A nanobody against ribonuclease P protein component 2

The target is ribonuclease P protein component 2 from unclassified Theionarchaea, or possibly one domain of it: MTKKTQREKRRYILFELVCEETFKREEIVTGIWNSCLEFLGELGASRTSLWVHEYENKKGIVSCNTRSVDEIIMCLSLVHEIENRKAHIQVKGVSGTIKGLGRCYNGFCR

The starting nanobody is: DVQLVESGGGLVQPGGSLRLSCAASESIDNIPQMAWYRQGPGEQRELVAVIVGSTLTVYADSVKGRFTISRDNAKNMVYLLMSNLRPEDTAVYYCNRDPLAPWGQGTQVTVSS

Co-folded model of the target and the binder:
Amino acid sequence: MTKKTQREKRRYILFELVCEETFKREEIVTGIWNSCLEFLGELGASRTSLWVHEYENKKGIVSCNTRSVDEIIMCLSLVHEIENRKAHIQVKGVSGTIKGLGRCYNGFCR
Amino acid sequence: DVQLVESGGGLVQPGGSLRLSCAASESIDNIPQMAWYRQGPGEQRELVAVIVGSTLTVYADSVKGRFTISRDNAKNMVYLLMSNLRPEDTAVYYCNRDPLAPWGQGTQVTVSS
Repeated sequence: MTKKTQREKRRYILFELVCEETFKREEIVTGIWNSCLEFLGELGASRTSLWVHEYENKKGIVSCNTRSVDEIIMCLSLVHEIENRKAHIQVKGVSGTIKGLGRCYNGFCR
Repeated sequence: DVQLVESGGGLVQPGGSLRLSCAASESIDNIPQMAWYRQGPGEQRELVAVIVGSTLTVYADSVKGRFTISRDNAKNMVYLLMSNLRPEDTAVYYCNRDPLAPWGQGTQVTVSS
């Protein structure tokens, strides 16, 4: 019998970084995790299944399990600095698939 | 595509220690987030630990203070040092770099007298 290896439903969140600085992908990933740790605690953050998939040109994709979407959006919106430099995150779209986010890259989600 | 192979599992007595290894087929320098998961008998796969970059670590409450995740980018390795093992830690342990990537076969850890 094939055992189910992935059964957690996920949501994908397109975000845009609003900042004057440039940041490495690792710095963005760390900044997002730090926000989630600050506001959800370690237990809360660990239960979200948070993963930062992509970041390039001030846009990126994070995912989490479906029950944590609102918490992750909150944590993203509460980011005010990364590496001690001003930065803000705007959520641009949410989808059940990465492909569904593609319509948001050129502006407003429809 | 980076392939990950887990090793280092075995049978150990309660209170014992093991170090699990995760060997990557390619450089992990540009993979900002690596994690260990485990799946016990009849249970769901659960997060054990995540490492972001070289220094930020997050642990499940059940293992905090007993397990240590680390990575060695020069060797393309991720490790899980497990101390003070309990029967509840019995599981197949998996490492992963992306929850959408295929899971490896994992490595069995059995904690029993």

The site spans a helical surface of the target, including R25, E26, V29, W33, L37, E42 and S46, and adjoining strands that carry R10, Y12, W51 and H53. Initially, the binder's CDR1 sits where the two meet, CDR2 lies along the helices, and CDR3 reaches over the strands. Residues are numbered sequentially along each chain, without an antibody numbering scheme.

All structures and outcomes here are computed predictions, not laboratory measurements. Each variant is made from the current lead, the best design up to that point, and compared with it.

The first variant combines Y59->N in CDR2 and L100->M in CDR3. Binder Y59 makes a backbone hydrogen bond to target E42, while L100 rests against target Y12, H53 and I98. The modelled interaction gets weaker. N59 only grazes S46, M100 makes faint contact with Y12 and H53, and binder K64 no longer lies against E42. Both positions lose their hold, so either could be responsible.

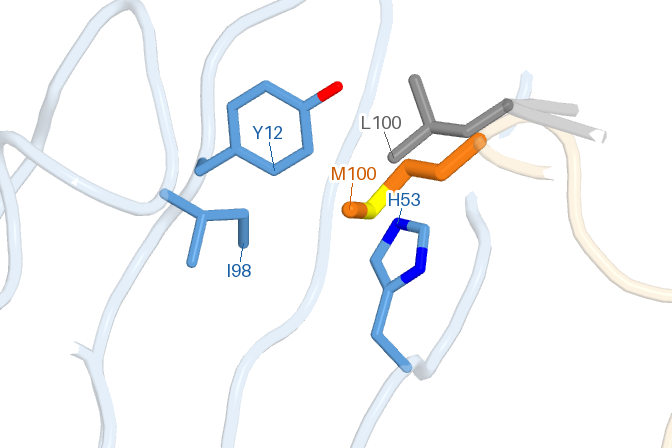
L100->M beside target Y12, H53 and I98, with the old side chain in gray, the new one in orange and target residues in blue. Each close-up shows one of several predicted models, with close polar atoms joined by dashes; the text counts only contacts that most of the models share.

Still working from the starting design, I31->S replaces a CDR1 residue that has no persistent contact with the target. This variant is more likely to bind, by the model, and becomes the current lead. S31 has no lasting contact either, but binder Q33 shifts its packing from target W33 to V52, and binder V50 reaches W51. The benefit is probably indirect, with a smaller, polar residue letting the loop settle differently.

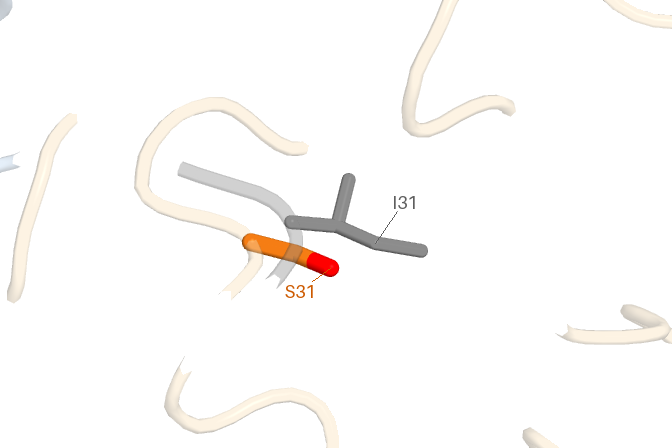
I31->S, with no target residue near enough to be drawn.

V58->S and L100->Y come next. Binder V58, in CDR2, nestles among target W33, L37 and S46, and L100 lies against Y12 and H53. The pair is computed to be strongly unfavorable. The binder moves on the target, with S58 hydrogen bonding to N34 and Y100 reaching K9, R10, S49 and the backbone of E8 and K9. These new, more polar contacts apparently cannot make up for abandoning both hydrophobic patches.

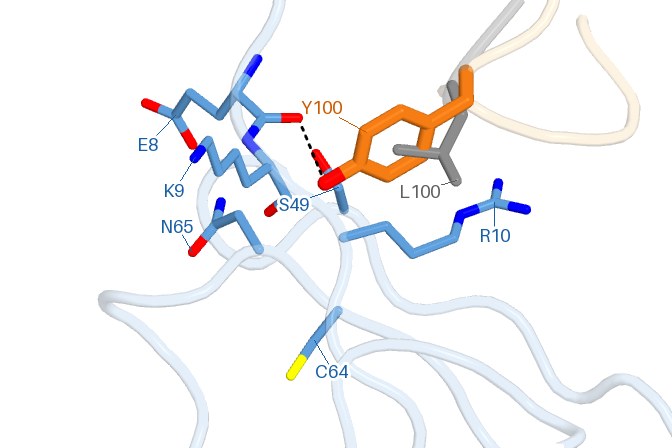
L100->Y with target E8, K9, R10 and S49, the old binder overlaid on the new pose.

Another variant pairs Q33->L with P99->M. Binder Q33 touches target V29, W51 and V52 and hydrogen bonds to W33 and the V52 backbone, while P99 in CDR3 sits against W51 and H53. By the model, the result is much less likely to bind. No reliable placement on the target emerges. Leucine cannot make the side-chain hydrogen bonds of glutamine, a plausible cause, although the effect of M99 cannot be separated out.

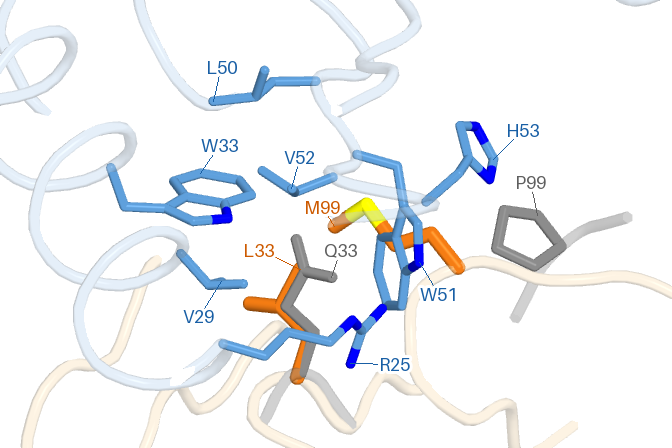
Q33->L and P99->M near target W33, W51, V52 and H53, the variant overlaid on the earlier design's pose.

P32->D changes a CDR1 proline that lies across target R25, E26 and V29. The modelled interaction gets much weaker. D32 merely brushes R25, and new contacts from binder N30 to E26 and from the S31 backbone to R25 do not compensate. Negative charge may be unwelcome so close to E26 and the nonpolar V29.

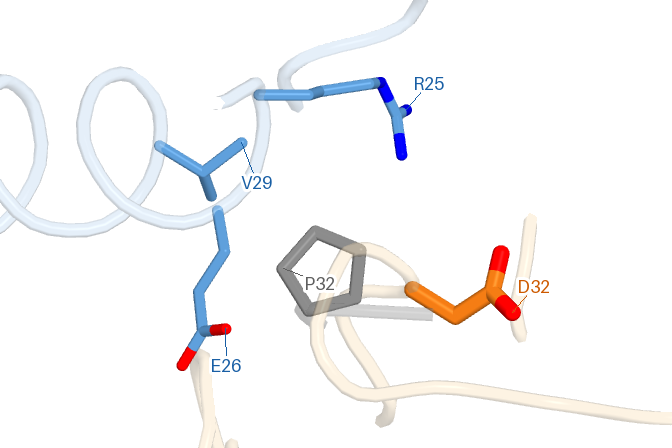
P32->D beside target R25, E26 and V29.

In CDR3, D98->Q replaces a residue in only light contact with target W51 and H53. The modelled interaction is essentially unchanged, and the current lead stands. Q98 skims the same residues, suggesting that the charge at this position matters little in this design.

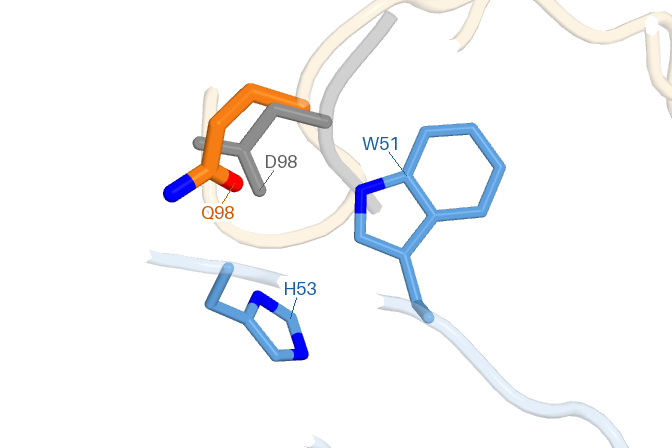
D98->Q beside target W51 and H53.

V50->L and L56->N both fall in CDR2, where V50 touches target W33 and W51 and L56 touches L37. Together they are computed to be unfavorable. The binder shifts: L50 keeps only W33, N56 lies against E26, and binder P32 loses E26 and V29. Extra bulk at position 50 or the loss of a nonpolar partner for L37 could each dislodge it.

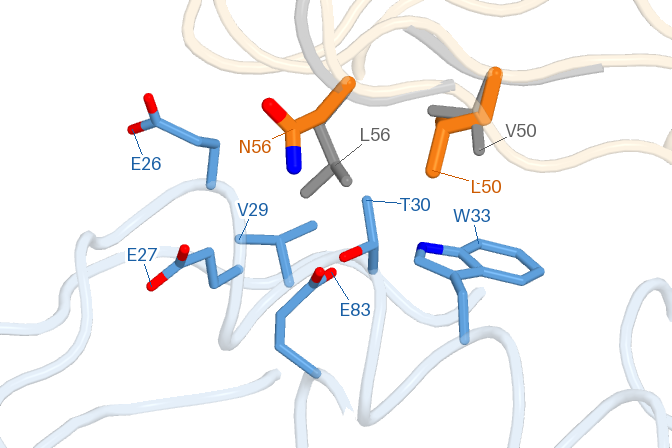
L56->N and V50->L with target E26, V29, T30 and W33, the old binder overlaid on the new pose.

The next variant carries T55->D and P99->E. Binder T55, in CDR2, makes no sustained contact, whereas P99 rests on target W51 and H53. The modelled interaction gets stronger, and both substitutions enter the current lead. E99 forms salt bridges with target R7 and R10 while still lying against W51, and binder Q33 regains a hydrogen bond to the L50 backbone. D55 stays clear of the target. Pairing a carboxylate with the arginines is the likeliest explanation, though neither substitution is tested alone.

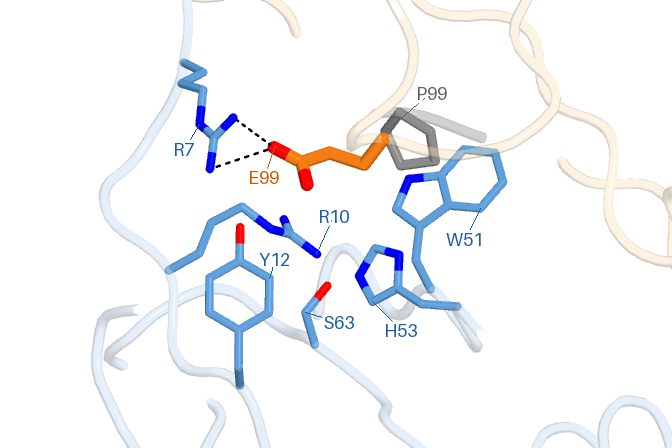
P99->E with target R7, R10, W51 and H53.

P32->R is then combined with N96->D. Binder P32 still covers target R25, E26 and V29, and N96, in CDR3, just reaches W51. This combination is far less likely to bind, by the model. R32 puts its positive charge next to R25. D96 gains a salt bridge to R7 and packing against W51, but binder D98 loses the hydrogen bond to H53 that it makes in the current lead. Both charge repulsion and a disturbed CDR3 may contribute.

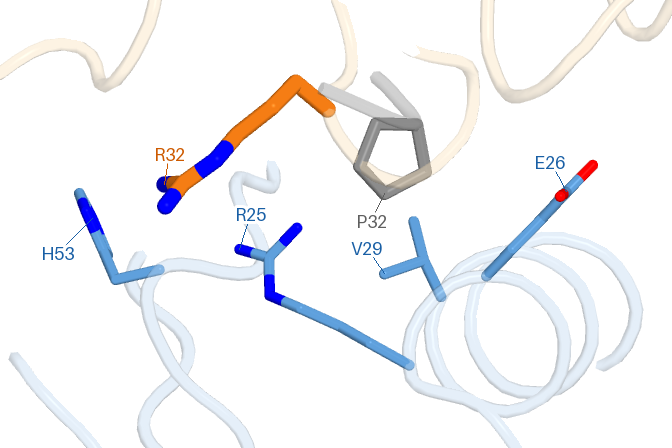
P32->R near target R25, E26, V29 and H53.

V58->I adds a methylene group to the binder residue seated among target W33, L37 and S46. The substitution is computed to be highly unfavorable. I58 touches the same residues, yet binder Q33 loses its packing against W33 and its hydrogen bond to L50, leaning toward V29 and V52 instead. The space probably fits valine closely, so that added bulk is felt elsewhere in the interface.

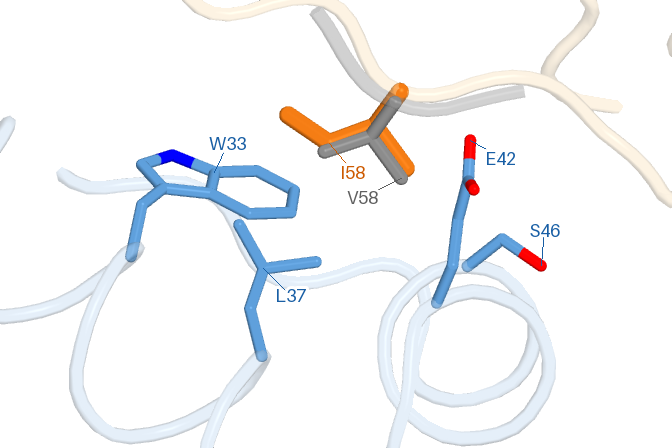
V58->I among target W33, L37, E42 and S46.

With P32->T, the proline spanning target R25, E26 and V29 becomes a small polar residue. The modelled interaction weakens. T32 keeps E26 and V29 and even hydrogen bonds to R25, so the contacts offer no clear explanation.

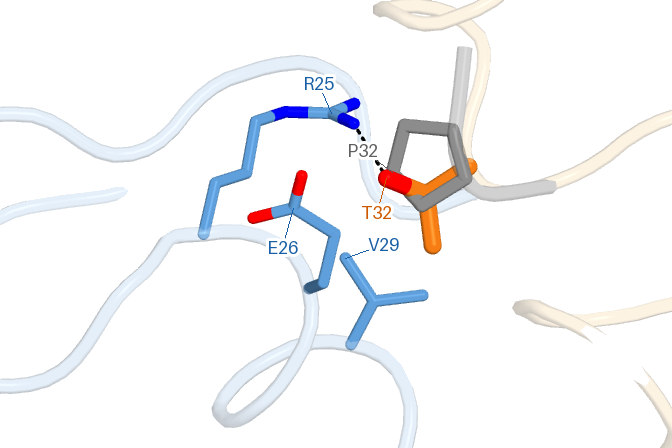
P32->T beside target R25, E26 and V29.

P32->Y replaces the same proline, together with A101->N at a CDR3 position that makes no regular contact. By the model, this variant is more likely to bind, and it becomes the current lead. Y32 only grazes target R25 and N101 remains out of contact, while binder N30 meets E26 and S31 both lies against R25 and bonds to it through the backbone. A similar rearrangement accompanies the unfavorable D32 and R32 variants, so it cannot by itself explain the gain. Credit stays with the pair.

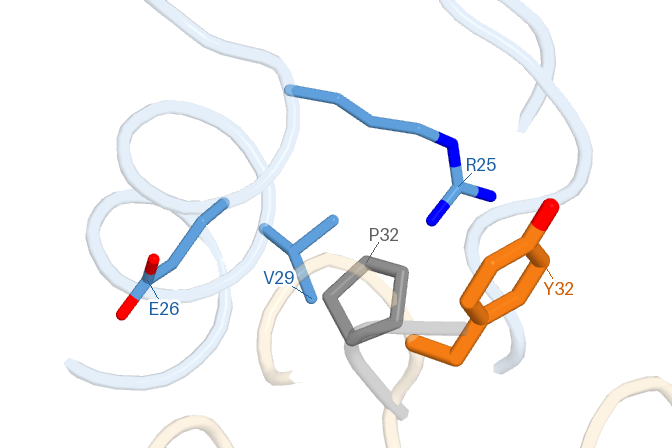
P32->Y beside target R25, E26 and V29.

On this lead, V58->I is paired with D98->E. Binder V58 contacts target W33, L37 and S46, and D98 lies against H53 and hydrogen bonds to it. The modelled interaction becomes far weaker. I58 again keeps the neighbors of valine, while the longer E98 loses the hydrogen bond and only skirts W51 and H53. Given its earlier effect alone, isoleucine may account for much of the loss.

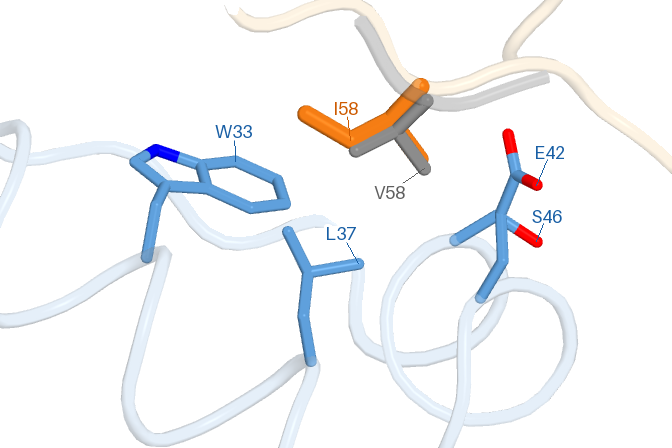
V58->I with target W33, L37, E42 and S46.

L100->E alters the binder leucine that sits against target Y12, H53 and I98. A large drop in the modelled interaction follows. E100 retains these neighbors and adds a hydrogen bond to Y12. That bond probably cannot repay the cost of stripping water from a carboxylate in a largely nonpolar spot.

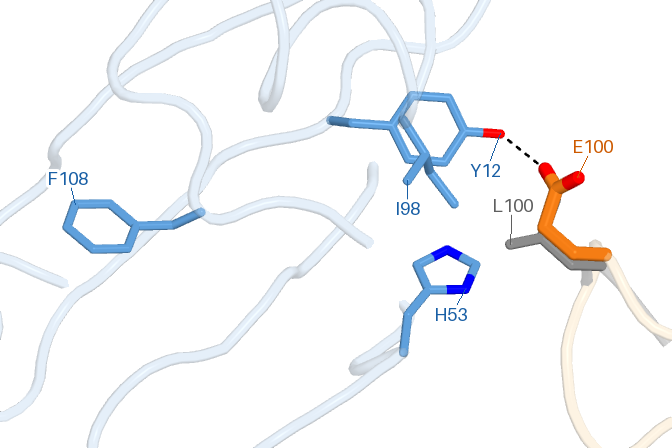
L100->E among target Y12, H53, I98 and F108.

S31->G and V58->Y are made together. Binder S31 now touches target R25 and E26, with a backbone hydrogen bond to R25, and V58 occupies its place by W33, L37 and S46. The variant is computed to be very unfavorable. G31 keeps only the backbone bond and Y58 only S46. As the binder shifts, hydrogen bonds from its Y37 to target W51 and from Y59 to E42 disappear. A ring too large for the valine's space is a likely cause, though glycine may also loosen CDR1.

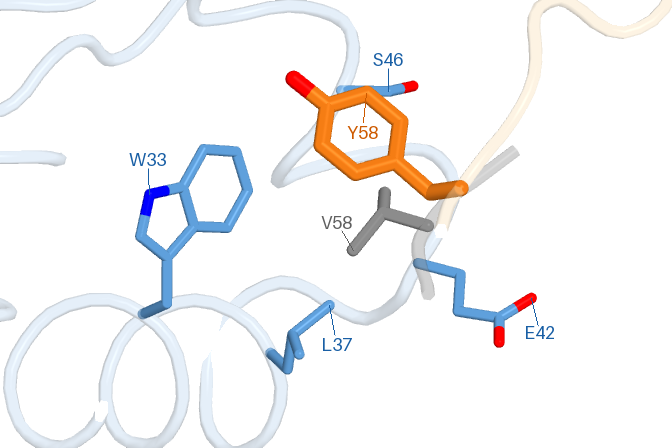
V58->Y near target W33, L37, E42 and S46.

Q33->V is combined with R97->I. Binder Q33 lies against target W33 and W51 and hydrogen bonds to W33 and the L50 backbone, while R97, in CDR3, has only slight contact with W51. Binding is much less likely, by the model. The variant finds no dependable position on the target. As with leucine, a nonpolar residue at 33 removes the side-chain hydrogen bonds, but I97 may share the responsibility.

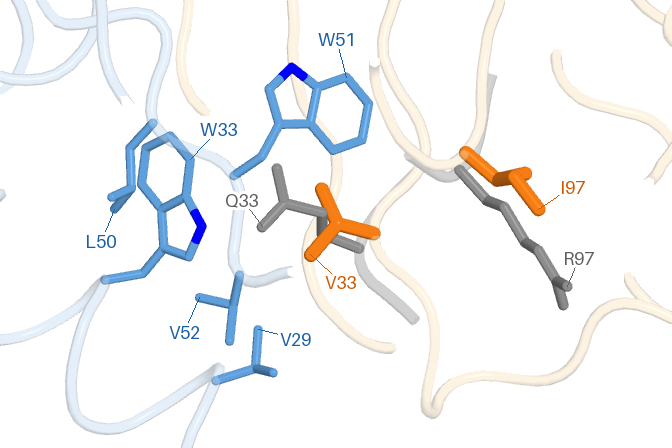
Q33->V and R97->I near target W33, L50, W51 and V52, the variant overlaid on the earlier design's pose.

The best design overall carries I31->S, P32->Y, T55->D, P99->E and A101->N. Its modelled interaction is much stronger than that of the starting nanobody, and its interface is predicted with confidence.

Its sequence is: DVQLVESGGGLVQPGGSLRLSCAASESIDNSYQMAWYRQGPGEQRELVAVIVGSDLTVYADSVKGRFTISRDNAKNMVYLLMSNLRPEDTAVYYCNRDELNPWGQGTQVTVSS

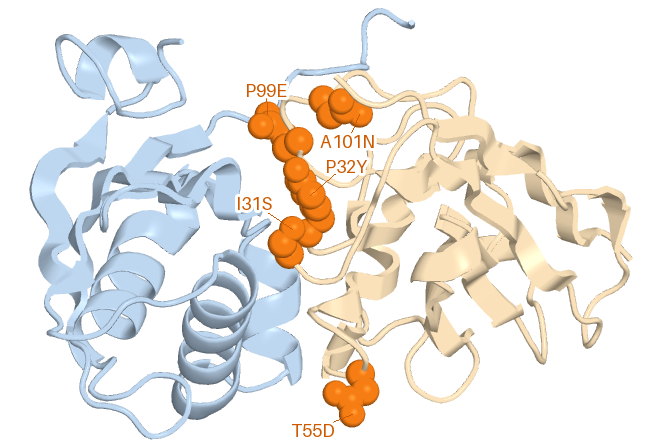
The final complex, with the target in pale blue, the binder in pale orange and the side chains that differ from the start as orange spheres.

For this target, the predictions favor closely fitted aliphatic side chains at two binder positions: V58 against target W33, L37 and S46, and L100 against Y12, H53 and I98. Between them, binder Q33 supplies hydrogen bonds near target W33 and W51, supported by nonpolar V50, V52 and L56 along the helix. Acidic residues suit particular places, with binder E99 facing target R10 and D98 bonding to H53, while binder Y59 and K64 hold target E42. In CDR1, serine is preferred to isoleucine at 31, and tyrosine at 32 is supported only together with N101.

The predictions argue against extra bulk at 58, a carboxylate at 100, and aspartate or threonine at 32. Paired substitutions also caution against arginine at 32, serine at 58 and nonpolar residues at 33. An added hydrogen bond or salt bridge is not enough when it comes at the expense of fit.